# A minibinder at the surface of transcription elongation factor GreA

Target, GreA from Bacteria candidate phyla: MNKHKHEVTPEGFKKLEEELKKLKTVDRPAIVKRMAEARELGDLSENADYHDAREQLAFLEGRIQEVEAMIKNAQVVNVKTGGDTVQMGSKIDLTVAGKKINFEIVGVNEGDPTQGKISSESPVGSSLIGRRKGEVVEVKTPGGIVKYKIEAVK

Starting binder, 71 residues: GIQRFYVLVKYNILKIAEDILKKFPGVKVKISAKRDKDGYYRMDVEAENAEAMEKQFIFLVLIPGVKLFKQ

Backbone model:
């Protein structure tokens, strides 16, 4: 199956590469060492430290696979500035459920809504791309349709 | 009443999704350690009422690749 390329900034791509390197060269060896050390104690029928490390390794292996896929499918693009339409790099003011929220549109691996950054690949971010001030985008949720009104594009 | 939903996320989003779910009061979260065959981790959420659940949906759809299912 052909996968769609995901746009990332040069900085976002560098962060992906750095994360993958850290996962493989630092995090994974540390967990493997913990498992080996727990197994050497060997006299517990329920070795909680070994099972915790094994669970953490499963999470880590999943992250490695995801980051590898992101790097493989990445399309590095420069941020465009000065437009009046929402694009990657835009700073926008939204109204949703009567509350004002400010966001910056970022690449897929750079999103953190708690830090005011939404990914261009998220359900809301993708619906915003190409839109202008005054437009309302609708995003379907299991609880109904949520409307996000664009108050400003900066 | 009590509302239950679950969230499917890839590992790179798991921490962010957890942070969103814990930002607002009125929810309890359980995260599965095993990923499914498609690479998703399941987060089971119990919200104290529909309003708490709907607030979560508003923010959860800000993250990429999230799948939301009401139970």
């Amino acid at each position: 199956m052909n996968k769609h390329k995901h746009e990332v900034t040069p900085e976002g791509f560098k962060k992906l590469e750095e994360e993958l390197k850290k996962l493989k060269t630092v995090d994974r060896p540390a967990i493997v060492k913990r498992m080996a050390e727990a197994r050497e104690l060997g006299d517990l029928s329920e070795n909680a430290d070994y099972h915790d490390a094994r669970e953490q390794l499963a999470f880590l292996e999943g992250r490695i696979q995801e980051v590898e896929a992101m790097i493989k499918n990445a399309q590095v693009v420069n941020v465009k500035t000065g437009g009046d339409t929402v694009q990657m790099g835009s700073k926008i003011d939204l109204t949703v459920a009567g509350k004002k929220i400010n966001f910056e549109i970022v690449g897929v691996n750079e999103g953190d809504p708690t830090q005011g950054k939404i990914s261009s690949e998220s359900p809301v971010g993708s619906s915003l791309i190409g839109r202008r001030k005054g437009e309302v985008v609708e995003v379907k949720t299991p609880g109904g349709i949520v409307k996000y009104k664009i108050e400003a594009v900066k | 009443g009590i509302q239950r939903f679950y969230v499917l996320v890839k590992y790179n989003i798991l921490k962010i999704a957890e942070d969103i779910l814990k930002k607002f009061p009125g929810v309890k979260v359980k995260i599965s350690a095993k990923r499914d065959k498609d690479g998703y981790y399941r987060m089971d959420v119990e919200a104290e009422n529909a309003e708490a659940m709907e607030k979560q949906f508003i923010f959860l759809v800000l993250i990429p690749g999230v799948k939301l299912f009401k139970q």

The site has two parts. One is a target helix carrying F59, G62, R63, Q65, E66 and M70, which faces binder residues including Y11, L14 and R35. The other is a largely nonpolar patch around target F103, P113, I118, P123 and V124, bordered by the strands and loop from V139 to Y148. The binder's second helix and the residues just after it lie there.

All structures and binding effects described here are computed predictions, and none has been measured.

## The nonpolar patch and the binder's periphery

Step 1. Would you expect I31->P, V61->Q and I63->F to help the starting binder engage the target?

Result: Yes, they are predicted to help, and this variant becomes the current lead. In the binder's second helix, Q61 keeps the contact with target P123 and the backbone hydrogen bond with V124. It trades valine's packing against target V124 and V139 for a hydrogen bond to the K140 backbone, which an amide side chain can supply. Binder F63, in the next loop, rests on target P113 as isoleucine does, while strand position 31 makes no lasting contact before or after. The new hydrogen bond may contribute, but no substitution is tested alone.

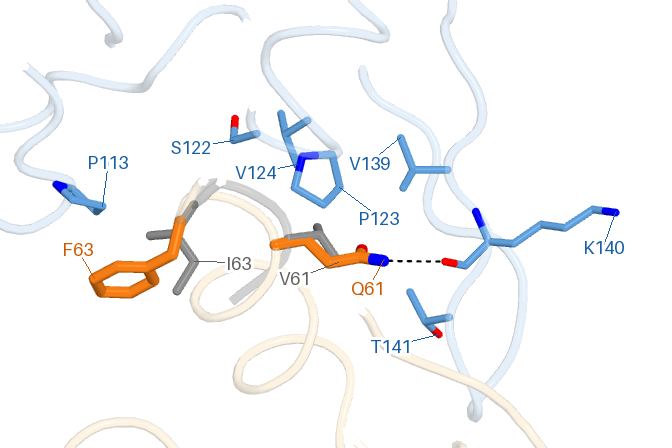
V61->Q and I63->F near target P113, P123, V124 and K140, with old side chains gray, new ones orange and target residues blue. Here and below, any dashes link polar atoms that lie close in one sampled model; the description keeps to bonds found in a majority of the models.

Step 2. Is the variant with S32->N, K34->P and D44->Y a weaker or stronger partner than the current lead?

Result: Much weaker, the prediction suggests. Binder loop residues S32 and K34 and strand residue D44 have no persistent target contacts, and the variant cannot be placed reliably, so contacts do not explain the loss. Proline might distort the loop that carries binder R35.

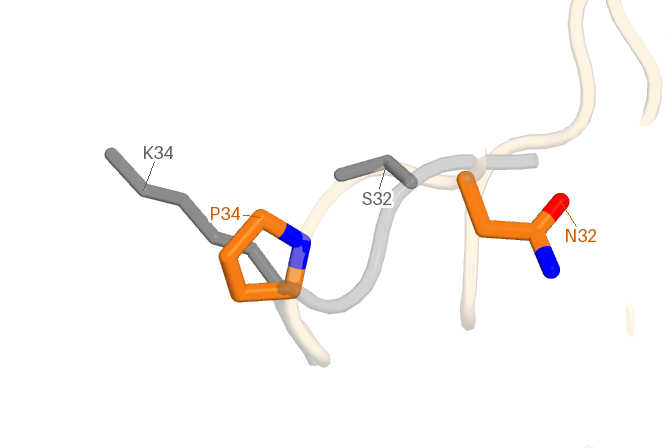
S32->N and K34->P overlaid on the earlier pose, with no target residue near enough to draw.

## The second helix and its surroundings

Step 3. If K23->V and E54->F go into the binder, is the complex more or less stable?

Result: Far more stable in the model, so both substitutions join the current lead. In the second helix, binder E54 touches target V146, whereas F54 covers G143 as well. An aromatic ring plausibly suits this uncharged surface better than a carboxylate. In the first helix, V23 only grazes target T114, where K23 has no regular partner. Binder Y11, N12 and I13 also gain contacts with target M70, E66 and F59, respectively, so the benefit may be spread across the interface.

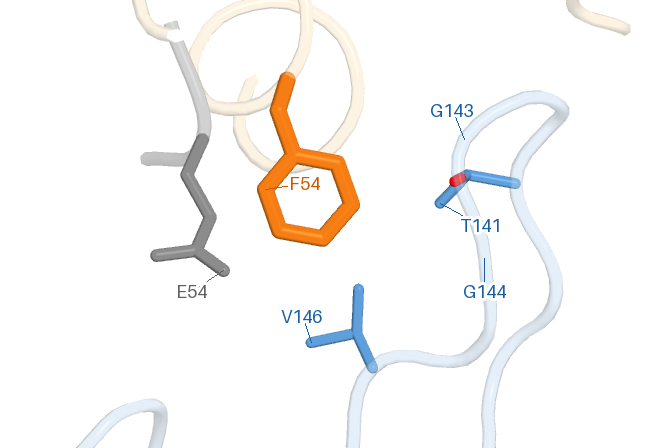
E54->F beside target T141, G143, G144 and V146, with the old binder overlaid on the new pose.

Step 4. What binding outcome do you expect from V29->L, F57->A and Q61->A relative to the current lead?

Result: Binding is predicted to be greatly impaired, with no dependable bound arrangement. In the lead, binder F57 lies across target T141, P142 and G143, and binder Q61 bonds to the target K140 backbone. Alanine can replace neither the ring nor the amide, a likely source of the loss. Binder strand residue V29 makes no lasting target contact.

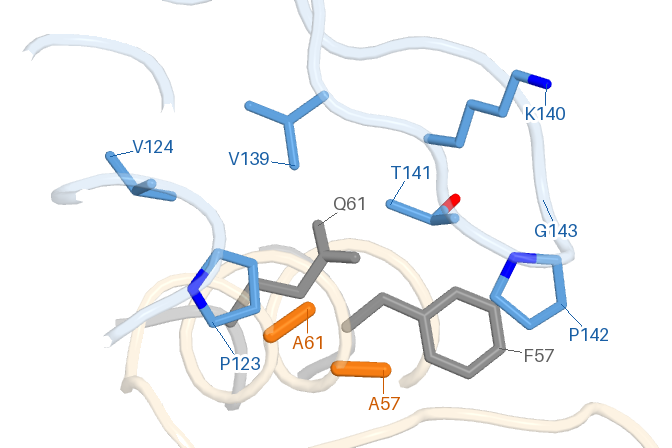
F57->A and Q61->A on the earlier pose, near target P123, V124 and V139 through G143.

Step 5. Would you expect D19->S, S32->Y and L62->Y to help the binder engage the target?

Result: No, they are predicted to hinder engagement severely, leaving the binder's placement uncertain. Serine removes a first-helix negative charge near target D112, but any benefit is outweighed. Binder L62 nestles among target F103, P113, I118 and V124, where tyrosine's bulk and hydroxyl may fit poorly. Enlarging binder loop residue S32, which skims target F59, could also interfere.

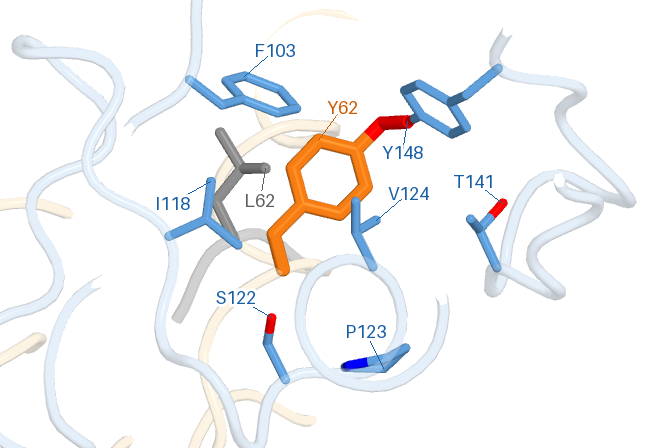
L62->Y among target F103, I118, V124 and Y148.

Step 6. Is the variant with F57->L, L62->F and K70->G a weaker or stronger partner?

Result: Far weaker, as modelled. Binder F62 keeps leucine's partners and adds target Y148. However, binder L57 retains only target P142, giving up T141 and G143, and G70 in the last strand loses lysine's contact with P142. Reduced coverage of this target loop may be the cost, although the larger ring at binder position 62 could be unfavorable too.

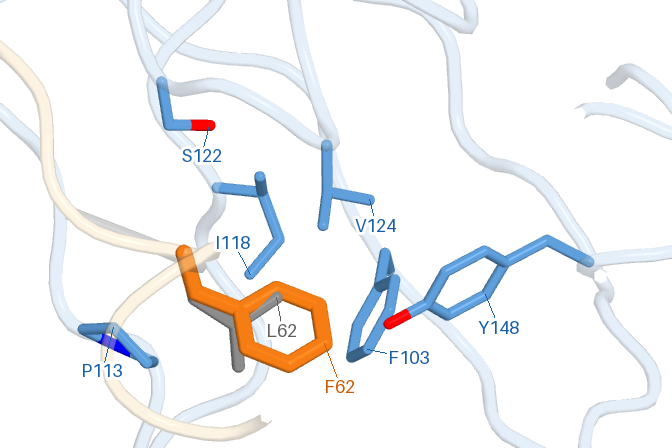
L62->F among target F103, P113, I118, V124 and Y148.

## The binder loops

Step 7. If R35->L and F69->K go into the binder, is the complex more or less stable?

Result: It is predicted to be much less stable, and no trustworthy pose emerges. Binder R35 reaches from a loop to form a salt bridge with target E66 and hydrogen bonds with Q65 and the G62 backbone. A leucine side chain offers none of these. Binder F69 only brushes target P142, though a lysine there might disturb the binder's last strand.

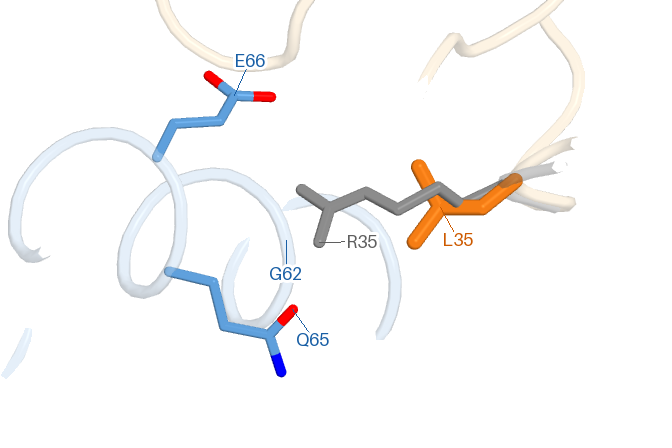
R35->L on the earlier pose, beside target G62, Q65 and E66.

Step 8. How do you expect the variant with L14->M and P64->K to bind relative to the current lead?

Result: Much more poorly, by prediction. In the first helix, binder M14 meets target F59 just as leucine does. In the loop after the second helix, P64 sits against target S119 and E121, while K64 loses S119 and forms a salt bridge with E121. Proline's shape and rigidity may be worth more than that charge pair, though methionine could share responsibility.

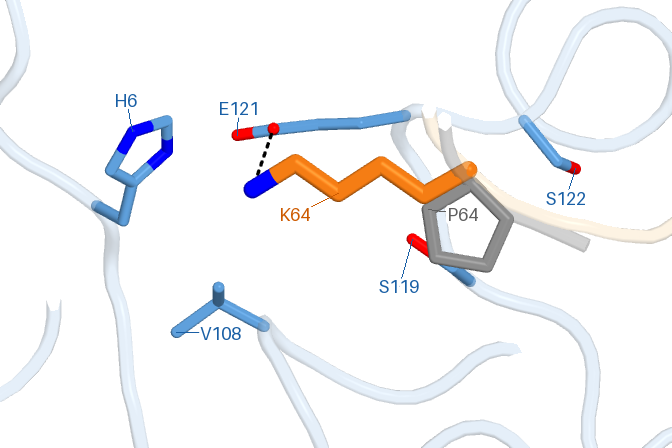
P64->K near target V108, S119, E121 and S122.

Step 9. Would you expect F54->R, L62->F and P64->D to help engagement?

Result: No, a large loss is predicted, and the new contacts cannot be assigned. Arginine brings charge to where binder F54 covers target G143 and V146. Aspartate at binder position 64 may repel target E121, and phenylalanine at 62 may crowd the nonpolar patch. Any of these could contribute.

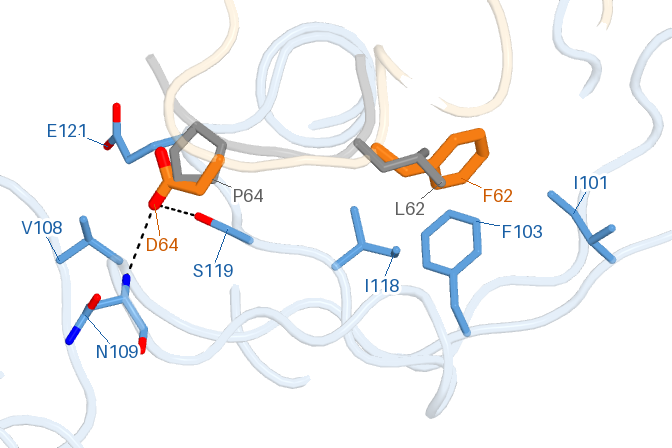
L62->F and P64->D near target F103, I118, S119 and E121.

Step 10. Is the binder with Y11->Q and F59->L a weaker or stronger partner?

Result: Much weaker, it appears from the prediction, which settles on no clear pose. In the lead, binder loop residue Y11 lies against target E66 and M70, and the binder's own F59, in the second helix, touches target T114. Both substitutions remove a broad aromatic face, which may cost packing at both parts of the site.

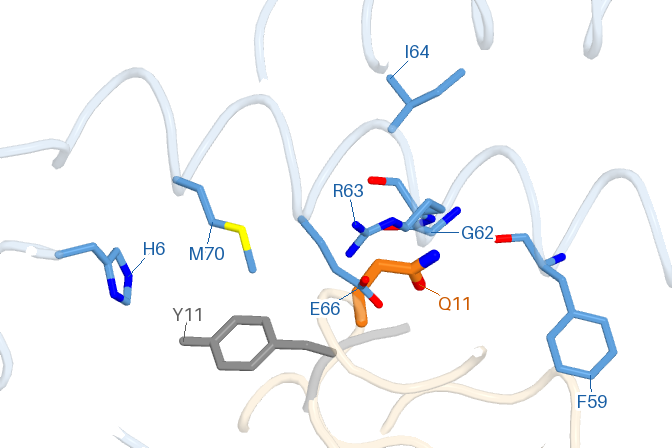
Y11->Q on the earlier pose, near target F59, R63, E66 and M70.

## The end of the second helix and the contacts with the target helix

Step 11. If Q61->Y, L62->Y and F63->L go into the binder, is the complex more or less stable?

Result: Far less stable, as computed, with no well-defined docking. These consecutive binder residues normally supply the bond to target K140, the packing around F103 and I118, and a contact with P113. Adjacent tyrosines may be too large to preserve that arrangement.

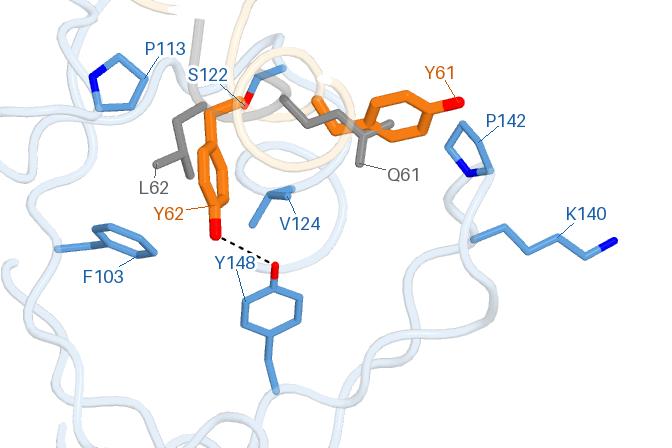
Q61->Y and L62->Y near target F103, P113, V124 and K140.

Step 12. What binding outcome do you expect from R35->W, Y41->I and F63->R relative to the current lead?

Result: Severely impaired binding is expected, and the bound geometry is unresolved. Tryptophan cannot reproduce the salt bridge from binder R35 to target E66, and arginine replaces the ring on target P113 with a charged chain. Binder strand residue Y41 has only glancing contact with target G62, R63 and E66, so its role is harder to judge.

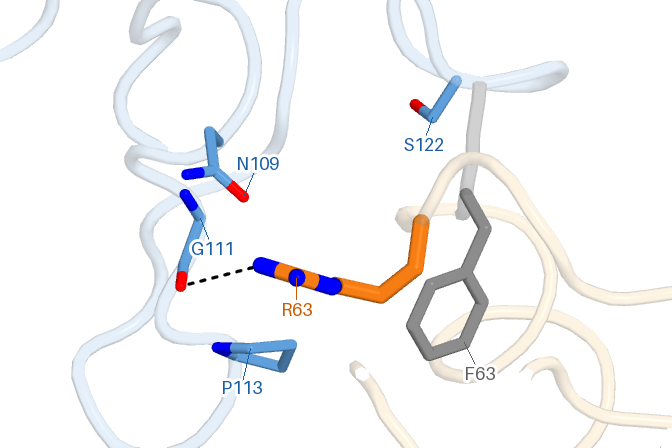
F63->R near target N109, G111, P113 and S122.

Step 13. Would you expect Q61->L and F63->L to help the binder engage the target?

Result: No, the model has them hindering engagement greatly. Binder L61 keeps target P123 and the backbone bond with V124, and adds packing against V139, T141 and V146, but loses the hydrogen bond to K140. Binder L63 still touches target P113, and contacts along the target helix shift. As in step 1, the glutamine and phenylalanine pair does better than aliphatic side chains, suggesting that the hydrogen bond, the ring or both outweigh extra nonpolar contact.

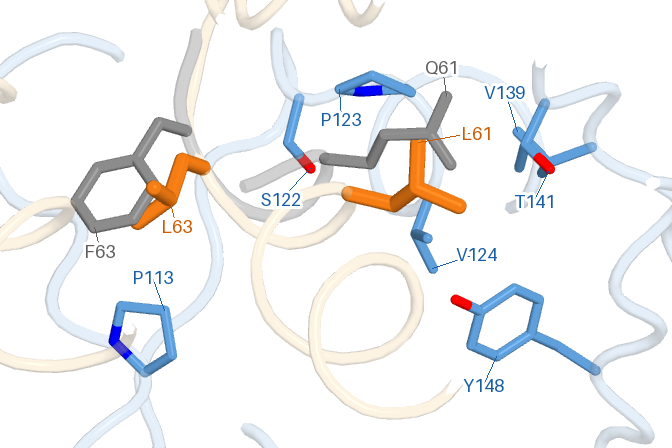
Q61->L and F63->L near target P113, P123, V124, V139 and T141.

Step 14. Is the variant with R35->L and Q61->M a weaker or stronger partner?

Result: It is predicted to be far weaker, without a credible placement. Nonpolar side chains replace both the arginine that engages target G62, Q65 and E66 and the glutamine that bonds to target K140. Losing polar anchors at both parts of the site is a plausible cause.

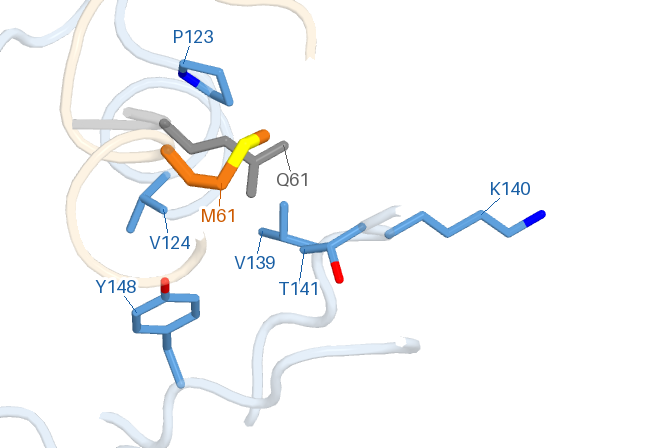
Q61->M near target P123, V124, V139 and K140.

Step 15. If I58->L, Q61->S and P64->N go into the binder, is the complex more or less stable?

Result: Much less stable, according to the model, and its geometry is uncertain. Leucine alters the branching where binder I58, in the second helix, meets target V146. Serine is probably too short to reach target K140, and asparagine may loosen the binder loop beside target S119 and E121. Their effects cannot be separated.

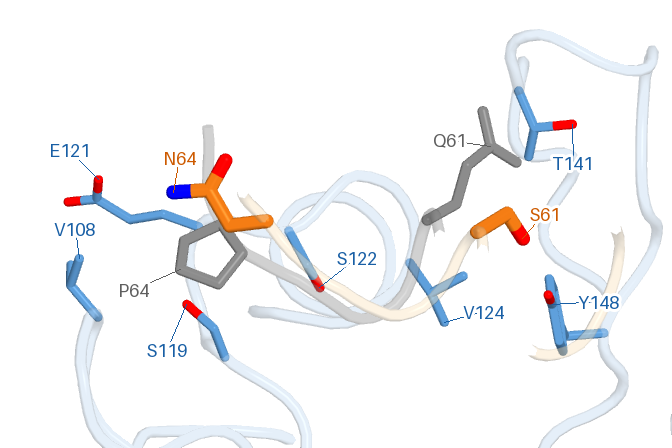
Q61->S and P64->N near target S119, E121, S122 and V124.

Step 16. How do you expect the variant with N12->Y, L68->I and F69->R to bind relative to the current lead?

Result: Far more weakly, by prediction, with no reliable view of the new contacts. Binder loop residue N12 lies against target R63 and makes a backbone hydrogen bond to E66, which a bulky tyrosine might displace. In the binder's last strand, L68 rests on target P142 and F69 grazes it, so changes in shape and charge there may also matter.

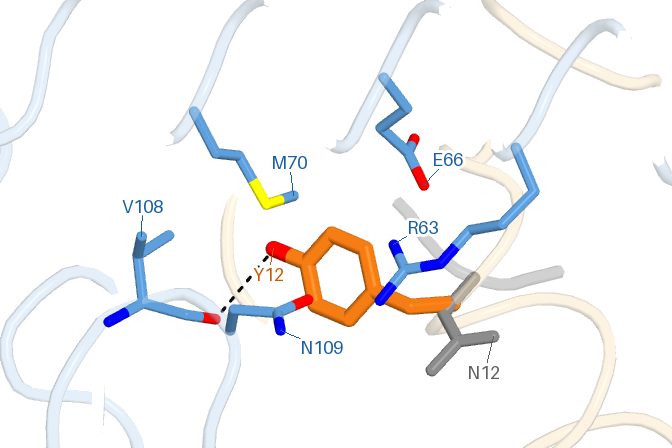
N12->Y near target R63, E66 and M70.

## The whole interface

The best design overall carries I31->P, V61->Q and I63->F from step 1, with K23->V and E54->F from step 3. It is predicted to bind far better than the starting binder, and its interface is modelled with confidence.

Final binder: GIQRFYVLVKYNILKIAEDILKVFPGVKVKPSAKRDKDGYYRMDVEAENAEAMFKQFIFLQLFPGVKLFKQ

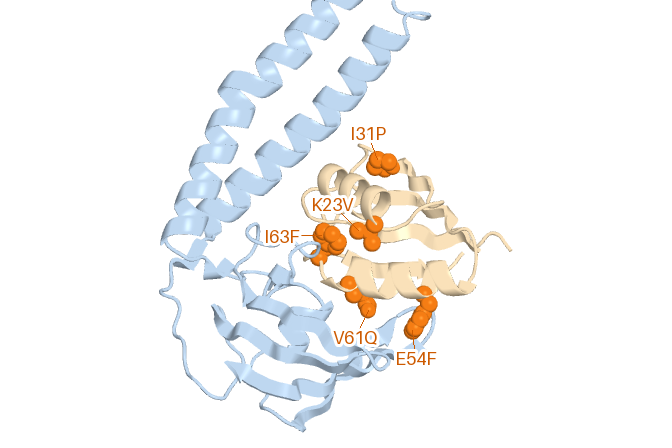
The final complex, with the target pale blue, the binder pale orange and side chains that differ from the start as orange spheres.

Because every step combines substitutions, preferences at single positions remain inferences. At the nonpolar patch, the predictions favor binder L62 among target F103, P113, I118 and V124, with binder F63 on P113 and binder P64 beside S119 and E121. Along the border, they favor aromatic binder residues F54 and F57, supported by I58, over target T141 to G143 and V146. Binder Q61 adds an amide that reaches the target K140 backbone.

At the target helix, the favored arrangement pairs binder R35 with target Q65 and E66, lays binder Y11 on target E66 and M70, and surrounds target F59 with nonpolar binder residues I13, L14, P31 and A33.

The predictions argue against combinations that put an aromatic ring at binder position 62, shrink F57, replace P64, or exchange the polar side chains of R35 and Q61 for hydrophobic ones.